The target was a putative regulatory protein from Streptococcus.

Target sequence: MLDYYLESDIIDQKILLAILLTEKELTMAAACSQTTLTALKIKQYLRQFNALFKGYLRIELIKSRIYCEVLNDKREAFFMTFLPYQIL

Starting minibinder: MSLLEKLEKLLEEVERKAKEYGVDSKGVKAVILHAKAAIKFIKESPNGENKEEQERIMREFMEKLREALKEIEEEHEKQ

Predicted complex (target, then binder):
Amino acid sequence: MLDYYLESDIIDQKILLAILLTEKELTMAAACSQTTLTALKIKQYLRQFNALFKGYLRIELIKSRIYCEVLNDKREAFFMTFLPYQIL
Amino acid sequence: MSLLEKLEKLLEEVERKAKEYGVDSKGVKAVILHAKAAIKFIKESPNGENKEEQERIMREFMEKLREALKEIEEEHEKQ
């Protein structure tokens, strides 16, 4: 039970992150629809991503739109260090 | 055919089979979406830099996509 819950939470975060990395813009409505997460949960994960990837990734929620940018001078480092290890 | 083209075709096959067979597992979805992200990064990289590493990453994603395809087909065979 507890292990299932923790694994589901990690998978949901991985899915959300992958969507953000492939989309230039994503509405909160589209994010909720594609992940089946609540807006509250998505906001929590965005804050966690900004903290975890500080210096590599910047995510902003402005007027119900989510913007995600990999910093230009960190793009290769982000790709080599983080992206391959997000696969289950 | 290039390794990138092979990866893209395998991704398309996995997506098509998942939809056709009605497989909607989070694991398969995660593999598909991360492969899409990896392809985007590779296409946006300047040529010549870290080619060996890009090829290693593409082969890793192809292996994960093959595993996902096998899981999709096994789920369908249980019907």

All structures and binding outcomes below were computed, and none was measured.

## Round 1

For p.Leu33Arg, p.Ala37Arg and p.Glu44Leu, predicted binding was greatly weakened relative to the parent, the starting design. Binder Leu33 and Ala37, on helix 2, had packed against target Ile19 and Leu83, and binder Glu44 had formed a salt bridge with target Arg75. The variant could not be placed reliably, plausibly because bulky charged groups faced a nonpolar surface.

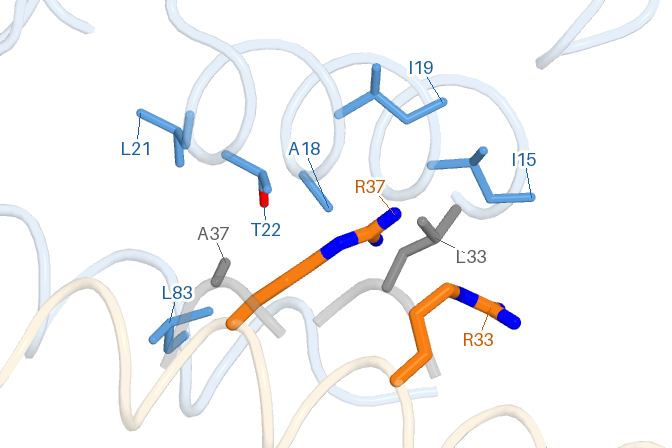
Swaps p.Ala37Arg and p.Leu33Arg near target Ile19 and Leu83, with old side chains gray, new ones orange and target residues blue. Each close-up shows one of several predicted models, with close polar atoms joined by dashes; the text goes by what most predictions agree on, which may be fewer bonds.

## Round 2

The computed effect of p.Lys26Tyr, p.Glu44Lys, p.Ser45Gly and p.Lys64Phe was to weaken binding sharply, leaving no dependable binding mode. Binder Lys26 had lain against target Ile11 and Ile15 while pairing with Asp12. Tyrosine could not supply that charge, and binder Lys44 may have repelled target Arg75. The parent was kept.

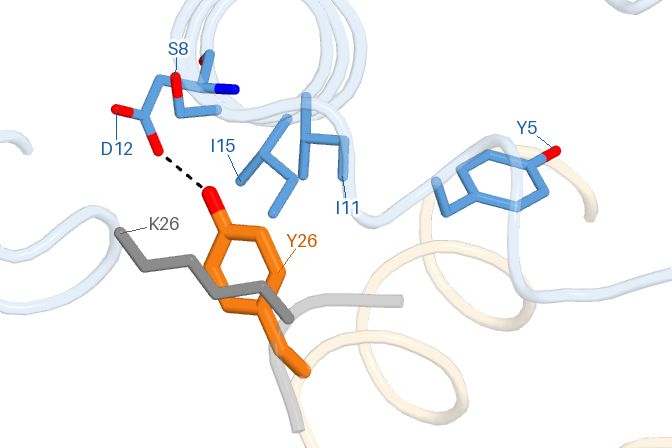
Swap p.Lys26Tyr near target Ile11, Asp12 and Ile15.

## Round 3

There was reason to expect that p.Lys26Asn with p.His34Gln would make binding much weaker. Binder His34 had rested on target Lys14, Ala18 and Gln86 and hydrogen-bonded to the Gln86 backbone. Glutamine lacked its ring, and asparagine lacked the reach and charge of binder Lys26. With the variant's position uncertain, neither swap could be singled out, and both were dropped.

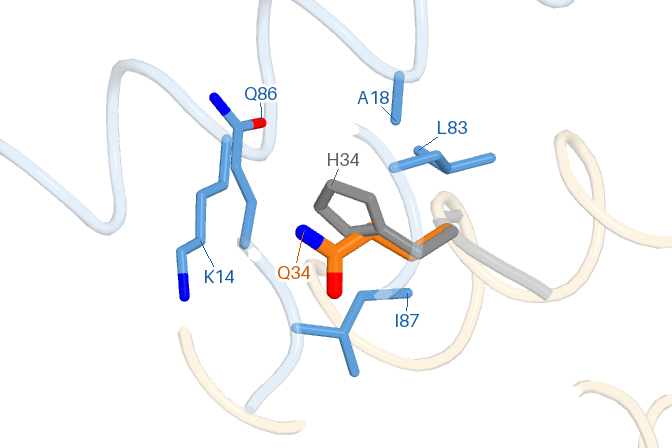
Swap p.His34Gln near target Lys14, Ala18 and Gln86.

## Round 4

Edited by p.Leu33Ala, p.Ile42Thr, p.Glu44Gln and p.Glu53Arg, the binder was predicted to bind far less strongly. The first two swaps trimmed nonpolar side chains that had met target Ile19 and Phe79, and the third neutralized a partner of target Arg75. Binder Glu53, on helix 3, had touched target Met80. No convincing complex emerged, and the parent stayed.

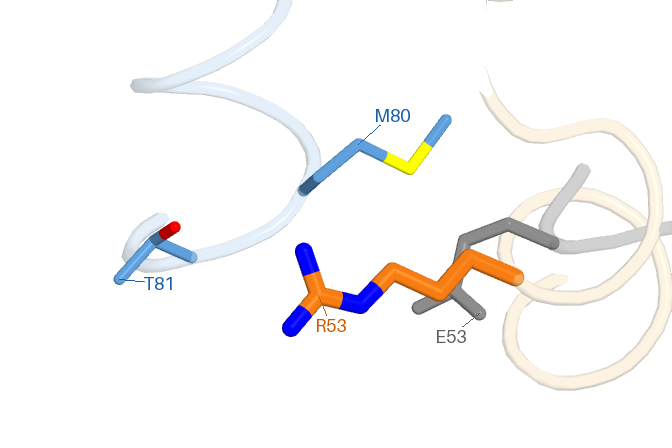
Swap p.Glu53Arg near target Met80 and Thr81.

## Round 5

The p.Ala30Leu and p.Phe61Tyr variant was predicted to bind better and became the parent. Binder Ala30 had touched target Leu88, whereas Leu30 packed against target Ile15 and Lys14, the latter no longer packed against binder His34. Binder Tyr61 kept the phenylalanine's contact with target Ile87 and added a hydrogen bond to the target Leu83 backbone. Either the fuller packing or the new hydroxyl could have helped.

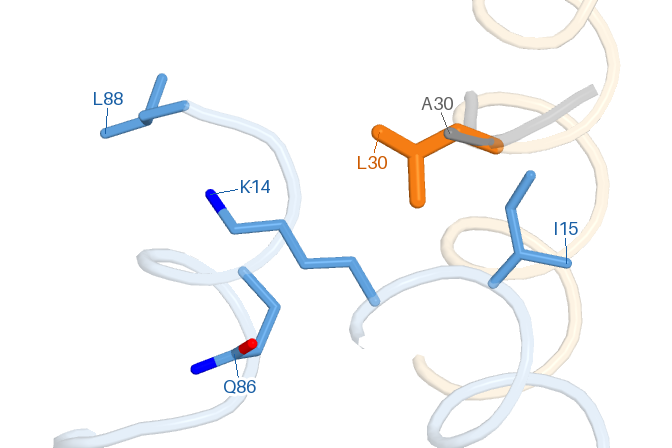
Swap p.Ala30Leu near target Lys14, Ile15 and Leu88.

## Round 6

For p.Phe41Tyr with p.Glu53Lys, predicted binding was weakened, and the parent was retained. Binder Phe41 had nestled among target Arg75, Phe78, Phe79 and Leu83. The more polar tyrosine exchanged Phe78 and Leu83 for Met80, while binder Ile42 and Ile57 left target Phe79. Binder Lys53 simply kept its predecessor's contact with target Met80, so nothing evidently repaid the lost packing.

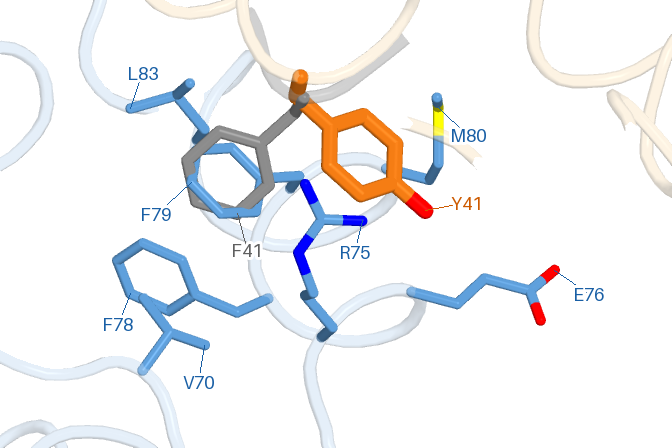
Swap p.Phe41Tyr among target Arg75, Phe78, Phe79, Met80 and Leu83.

## Round 7

The modelled effect of p.Gly27Glu with p.Phe41Tyr was to weaken binding. Binder Glu27 reached target Tyr4 and Ile11, where glycine had made no lasting contact. Binder Tyr41 lay against target Glu76, Phe79 and Met80, however, and binder Ile42 and Ile57 again left Phe79. This rearrangement may have outweighed the gain, and neither swap was kept.

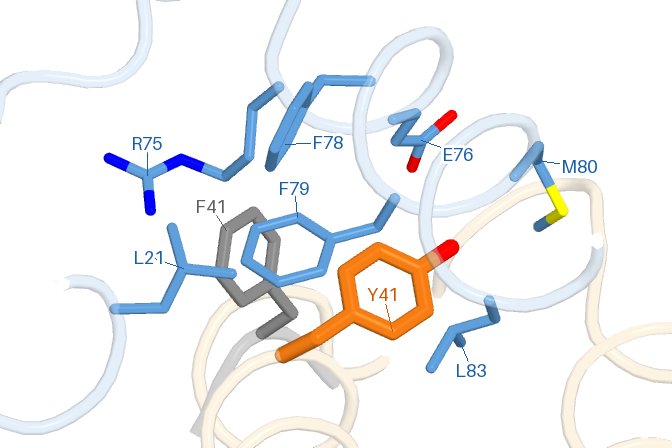
Swap p.Phe41Tyr near target Glu76, Phe79 and Met80.

## Round 8

Together, p.Glu53Leu, p.Gln54Val, p.Glu60Asp and p.Tyr61Gly were expected to make binding weaker, and were discarded. Binder Leu53 touched target Glu76 as well as Met80, but binder positions 54 and 60 lost their faint contacts, and the binder shifted. Glycine removed binder Tyr61's packing and hydrogen bond and may also have loosened helix 3.

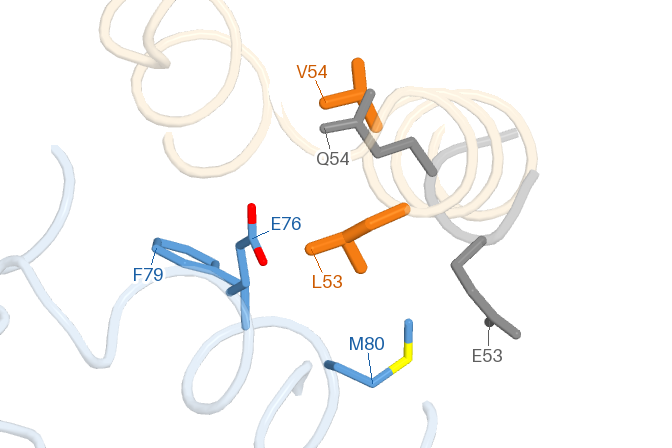
Swaps p.Glu53Leu and p.Gln54Val near target Glu76, Phe79 and Met80.

## Round 9

With p.His34Glu, p.Phe41Tyr, p.Pro46Lys and p.Glu53Lys, the binder was predicted to bind more strongly and became the parent. Binder Glu34 only grazed the surface histidine had occupied, but loop residue Lys46 reached target Arg75, which proline had not. Binder Tyr41 and Glu44 formed backbone hydrogen bonds with that arginine, and its salt bridge passed from binder Glu44 to Glu49. Binder Lys53 paired with target Glu76.

Only the swaps at 34 and 46 separated this variant from round 6. One or both therefore made the difference, perhaps by letting the loop settle around target Arg75.

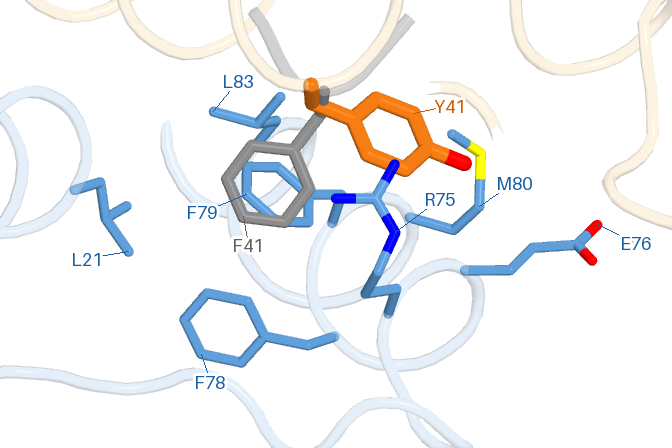
Swap p.Phe41Tyr near target Arg75, Phe79 and Met80.

## Round 10

The p.Lys40Met, p.Glu49Leu and p.Lys53Met variant was predicted to bind worse and was set aside. Binder Met40 kept the contact with target Thr22 and added Lys24, but the uncharged residues at 49 and 53 could not pair with target Arg75 and Glu76. Binder Glu44 regained its salt bridge, while the backbone hydrogen bonds to target Arg75 disappeared. This patch appeared to favor charged partners.

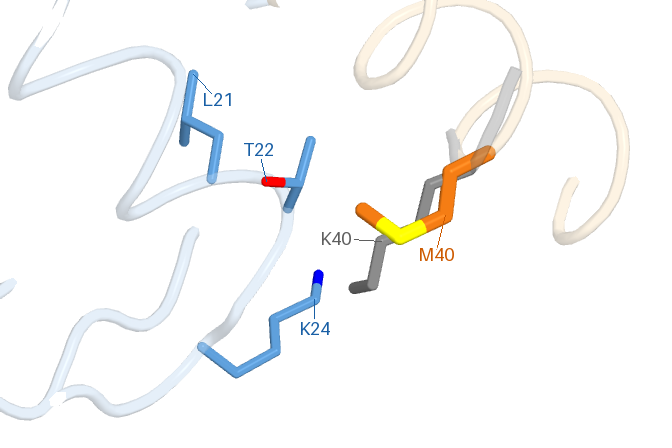
Swap p.Lys40Met near target Thr22 and Lys24.

## Round 11

For p.Lys40Tyr with p.Ser45Phe, predicted binding fell far below that of the parent, which was kept. Binder Tyr40 gave up the lysine's packing on target Thr22. Binder Phe45 pressed against target Arg75 and Glu76, where serine had only brushed Arg75, and binder Tyr41 lost its hold on target Arg75 and Met80. Despite new contacts elsewhere, the added rings seemed to crowd out a better arrangement.

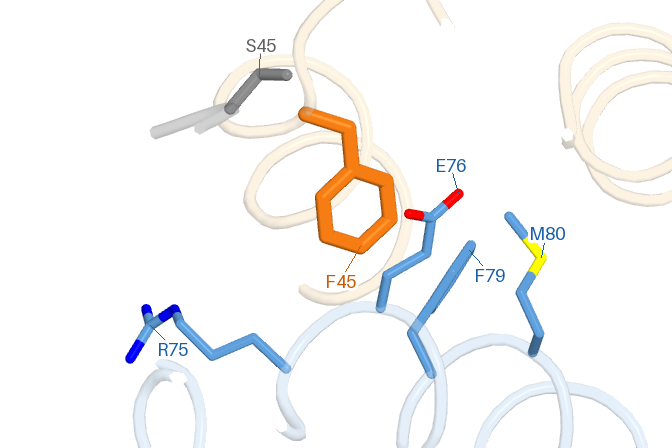
Swap p.Ser45Phe near target Arg75 and Glu76.

## Round 12

The computed effect of p.Leu30His, p.Glu44Arg and p.Glu49Asp was a steep loss of binding, with no trustworthy placement. Histidine offered target Ile15 a more polar neighbor than leucine. Near target Arg75, binder Arg44 introduced a like charge and Asp49 shortened the salt-bridge partner. Any of these could have contributed, and none was kept.

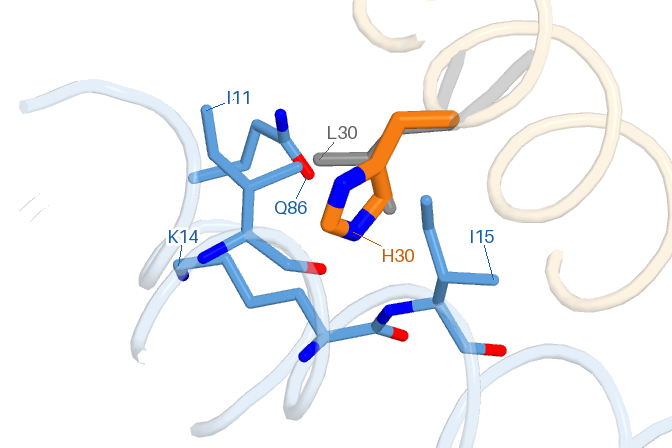
Swap p.Leu30His near target Lys14 and Ile15, with the variant overlaid on the parent's pose.

## Round 13

There was reason to expect that p.Leu33Val, p.Glu34Lys and p.Arg56Gln would make binding stronger, and this variant became the parent. Binder Val33 touched target Ile15 and Ala18 in addition to leucine's partner, Ile19. Where glutamate had made only glancing contact, binder Lys34 packed against target Phe82 and Tyr85 and hydrogen-bonded to the Phe82 backbone. Binder position 56 stayed clear of the target.

Helix 2 may have seated more closely, since binder Lys26, Ala37 and Ala38 gained contacts with target Ser8, Thr22 and Leu83, respectively. Binder Lys53 lost its salt bridge, which was apparently dispensable here.

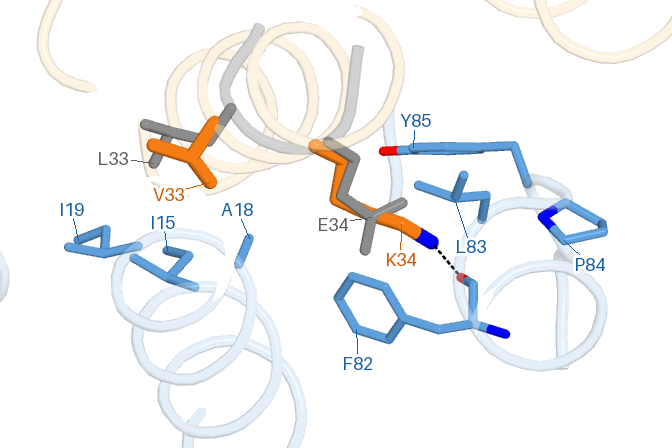
Swaps p.Glu34Lys and p.Leu33Val near target Ile15, Ala18, Ile19, Phe82 and Tyr85.

## Round 14

Edited by p.Lys26Glu, p.Leu30Phe and p.Asn50Gln, the binder was predicted to bind far less strongly and had no reliable position. Binder Glu26 put an acid where lysine had paired with target Asp12. Phenylalanine may have overfilled binder Leu30's place against target Asp3, Lys14 and Ile15, and binder Asn50 had made a backbone hydrogen bond to target Glu76. The parent stood.

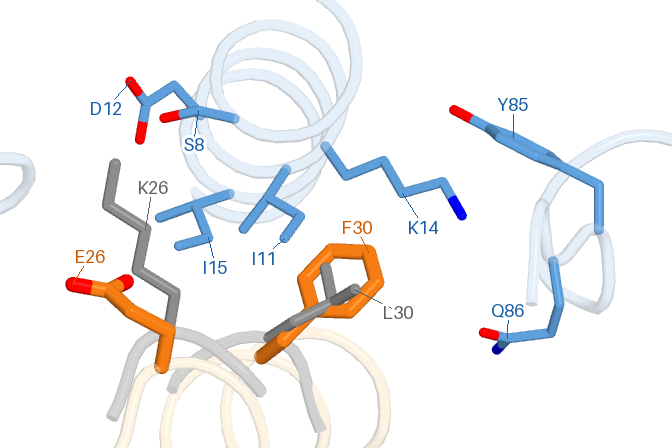
Swaps p.Leu30Phe and p.Lys26Glu near target Asp12, Lys14 and Ile15.

## Round 15

The p.Lys26His and p.Glu60Tyr variant was predicted to bind much worse and was not kept. Histidine, shorter and mostly neutral, seemed a poor substitute for lysine at target Ser8 and Asp12. Binder Glu60 had packed against target Pro84 and Tyr85 and hydrogen-bonded to the latter's backbone. The complex was too uncertain to show which change mattered.

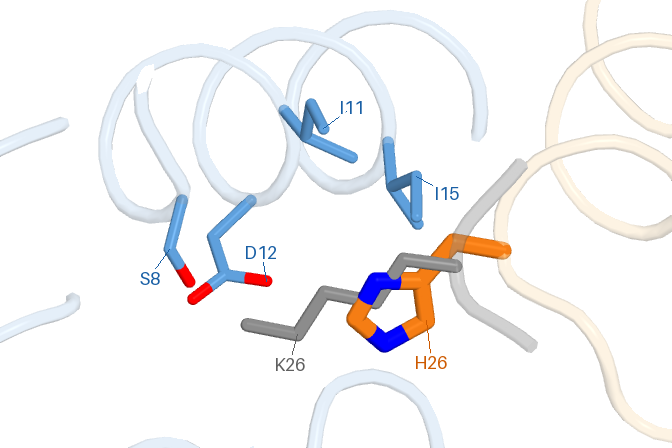
Swap p.Lys26His near target Ser8, Ile11 and Asp12.

## Round 16

For p.Lys34Glu with p.Lys46Tyr, predicted binding was weakened, so the parent remained. Binder Tyr46 touched target Arg75 as lysine had. Binder Glu34 formed a salt bridge with target Lys14 but abandoned Phe82 and Tyr85, and binder Ala38 and Tyr41 left target Leu83. The new charge pair apparently did not make up for that packing.

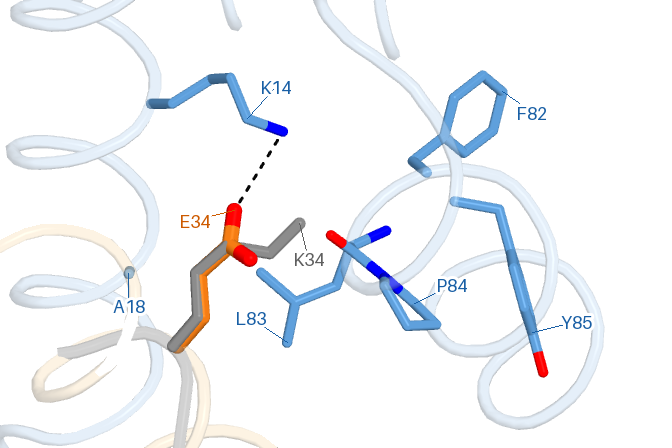
Swap p.Lys34Glu near target Lys14, Phe82 and Tyr85.

## Round 17

The modelled effect of p.Lys29Gly, p.Val33Asp, p.Lys53Phe and p.Glu60Val was to weaken binding severely, and no credible complex formed. Binder Lys29 had packed on target Ile15 and hydrogen-bonded to the target Gln34 backbone, which a glycine had no side chain to do. Aspartate brought charge to valine's nonpolar site, and the other swaps altered partners of target Met80 and Tyr85. All were dropped.

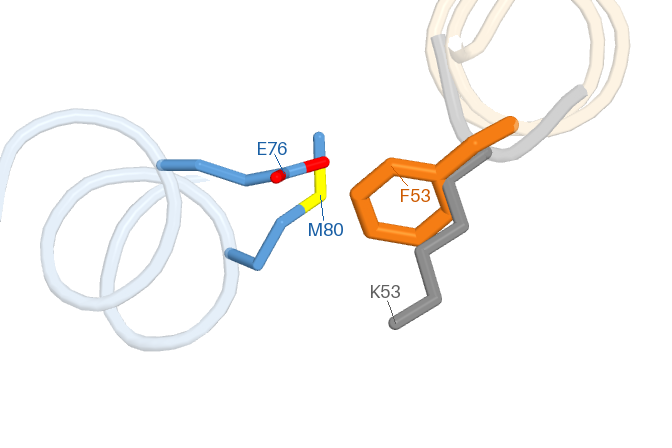
Swap p.Lys53Phe near target Glu76 and Met80, with the variant overlaid on the parent's pose.

## Round 18

Together, p.Ala38Met, p.Asn50Tyr, p.Lys53Arg and p.Tyr61Phe were expected to make binding much weaker. Binder Met38 met target Phe79 and Pro84 in place of alanine's partner, Leu83. Binder Tyr50 and Phe61 lost the hydrogen bonds to target Glu76 and Leu83, and Arg53 left target Met80. Binder Lys34 also released target Phe82 and Tyr85, perhaps because the larger side chains pushed the surfaces apart. The parent was retained.

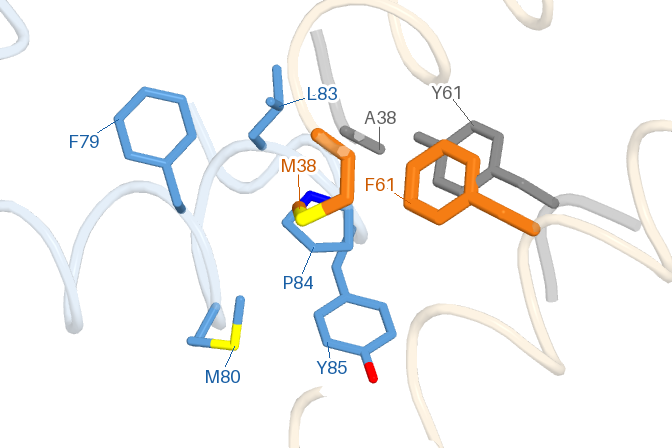
Swaps p.Ala38Met and p.Tyr61Phe near target Phe79, Leu83, Pro84 and Tyr85.

## What the predictions favored

The best design came from round 13 and was predicted to bind far better than the start, with a confidently modelled interface. It carried p.Ala30Leu, p.Leu33Val, p.His34Lys, p.Phe41Tyr, p.Pro46Lys, p.Glu53Lys, p.Arg56Gln and p.Phe61Tyr.

Final design: MSLLEKLEKLLEEVERKAKEYGVDSKGVKLVIVKAKAAIKYIKESKNGENKEKQEQIMREYMEKLREALKEIEEEHEKQ

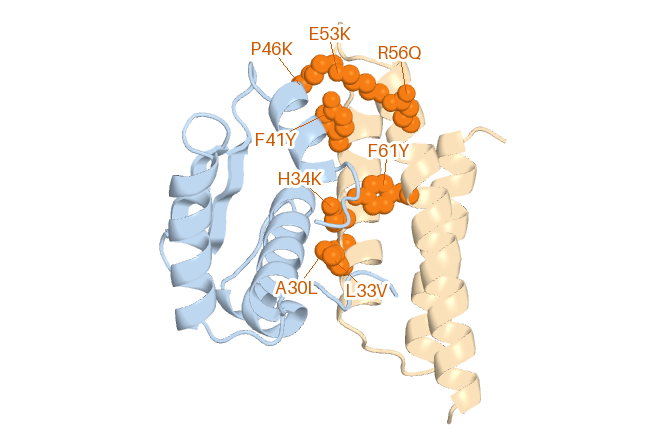
The final complex, with the target pale blue, the binder pale orange and side chains that differ from the start as orange spheres.

Because swaps always came in groups, individual preferences remained inferences. On helix 2, the predictions favored a long cation at binder position 26 for target Asp12, aliphatic Leu30 and Val33 against target Ile15 and its neighbors, and small residues at 37 and 38. Binder Lys34 suited target Phe82 and Tyr85, and binder Lys40 suited target Thr22.

Around target Arg75 and Glu76, they favored binder Glu44, Lys46, Glu49 and Asn50, with Tyr41 appearing in an improved design only alongside the swaps at 34 and 46. On helix 3, binder Lys53 covered target Met80, while binder Glu60 and Tyr61 combined packing with hydrogen bonds to the backbone of target Tyr85 and Leu83.

Every variant that replaced binder Lys26 or Glu44 was predicted to bind far worse. The predictions also argued against charge at binder position 33, rings at 30, 40 or 45, and removal of the Tyr61 hydroxyl.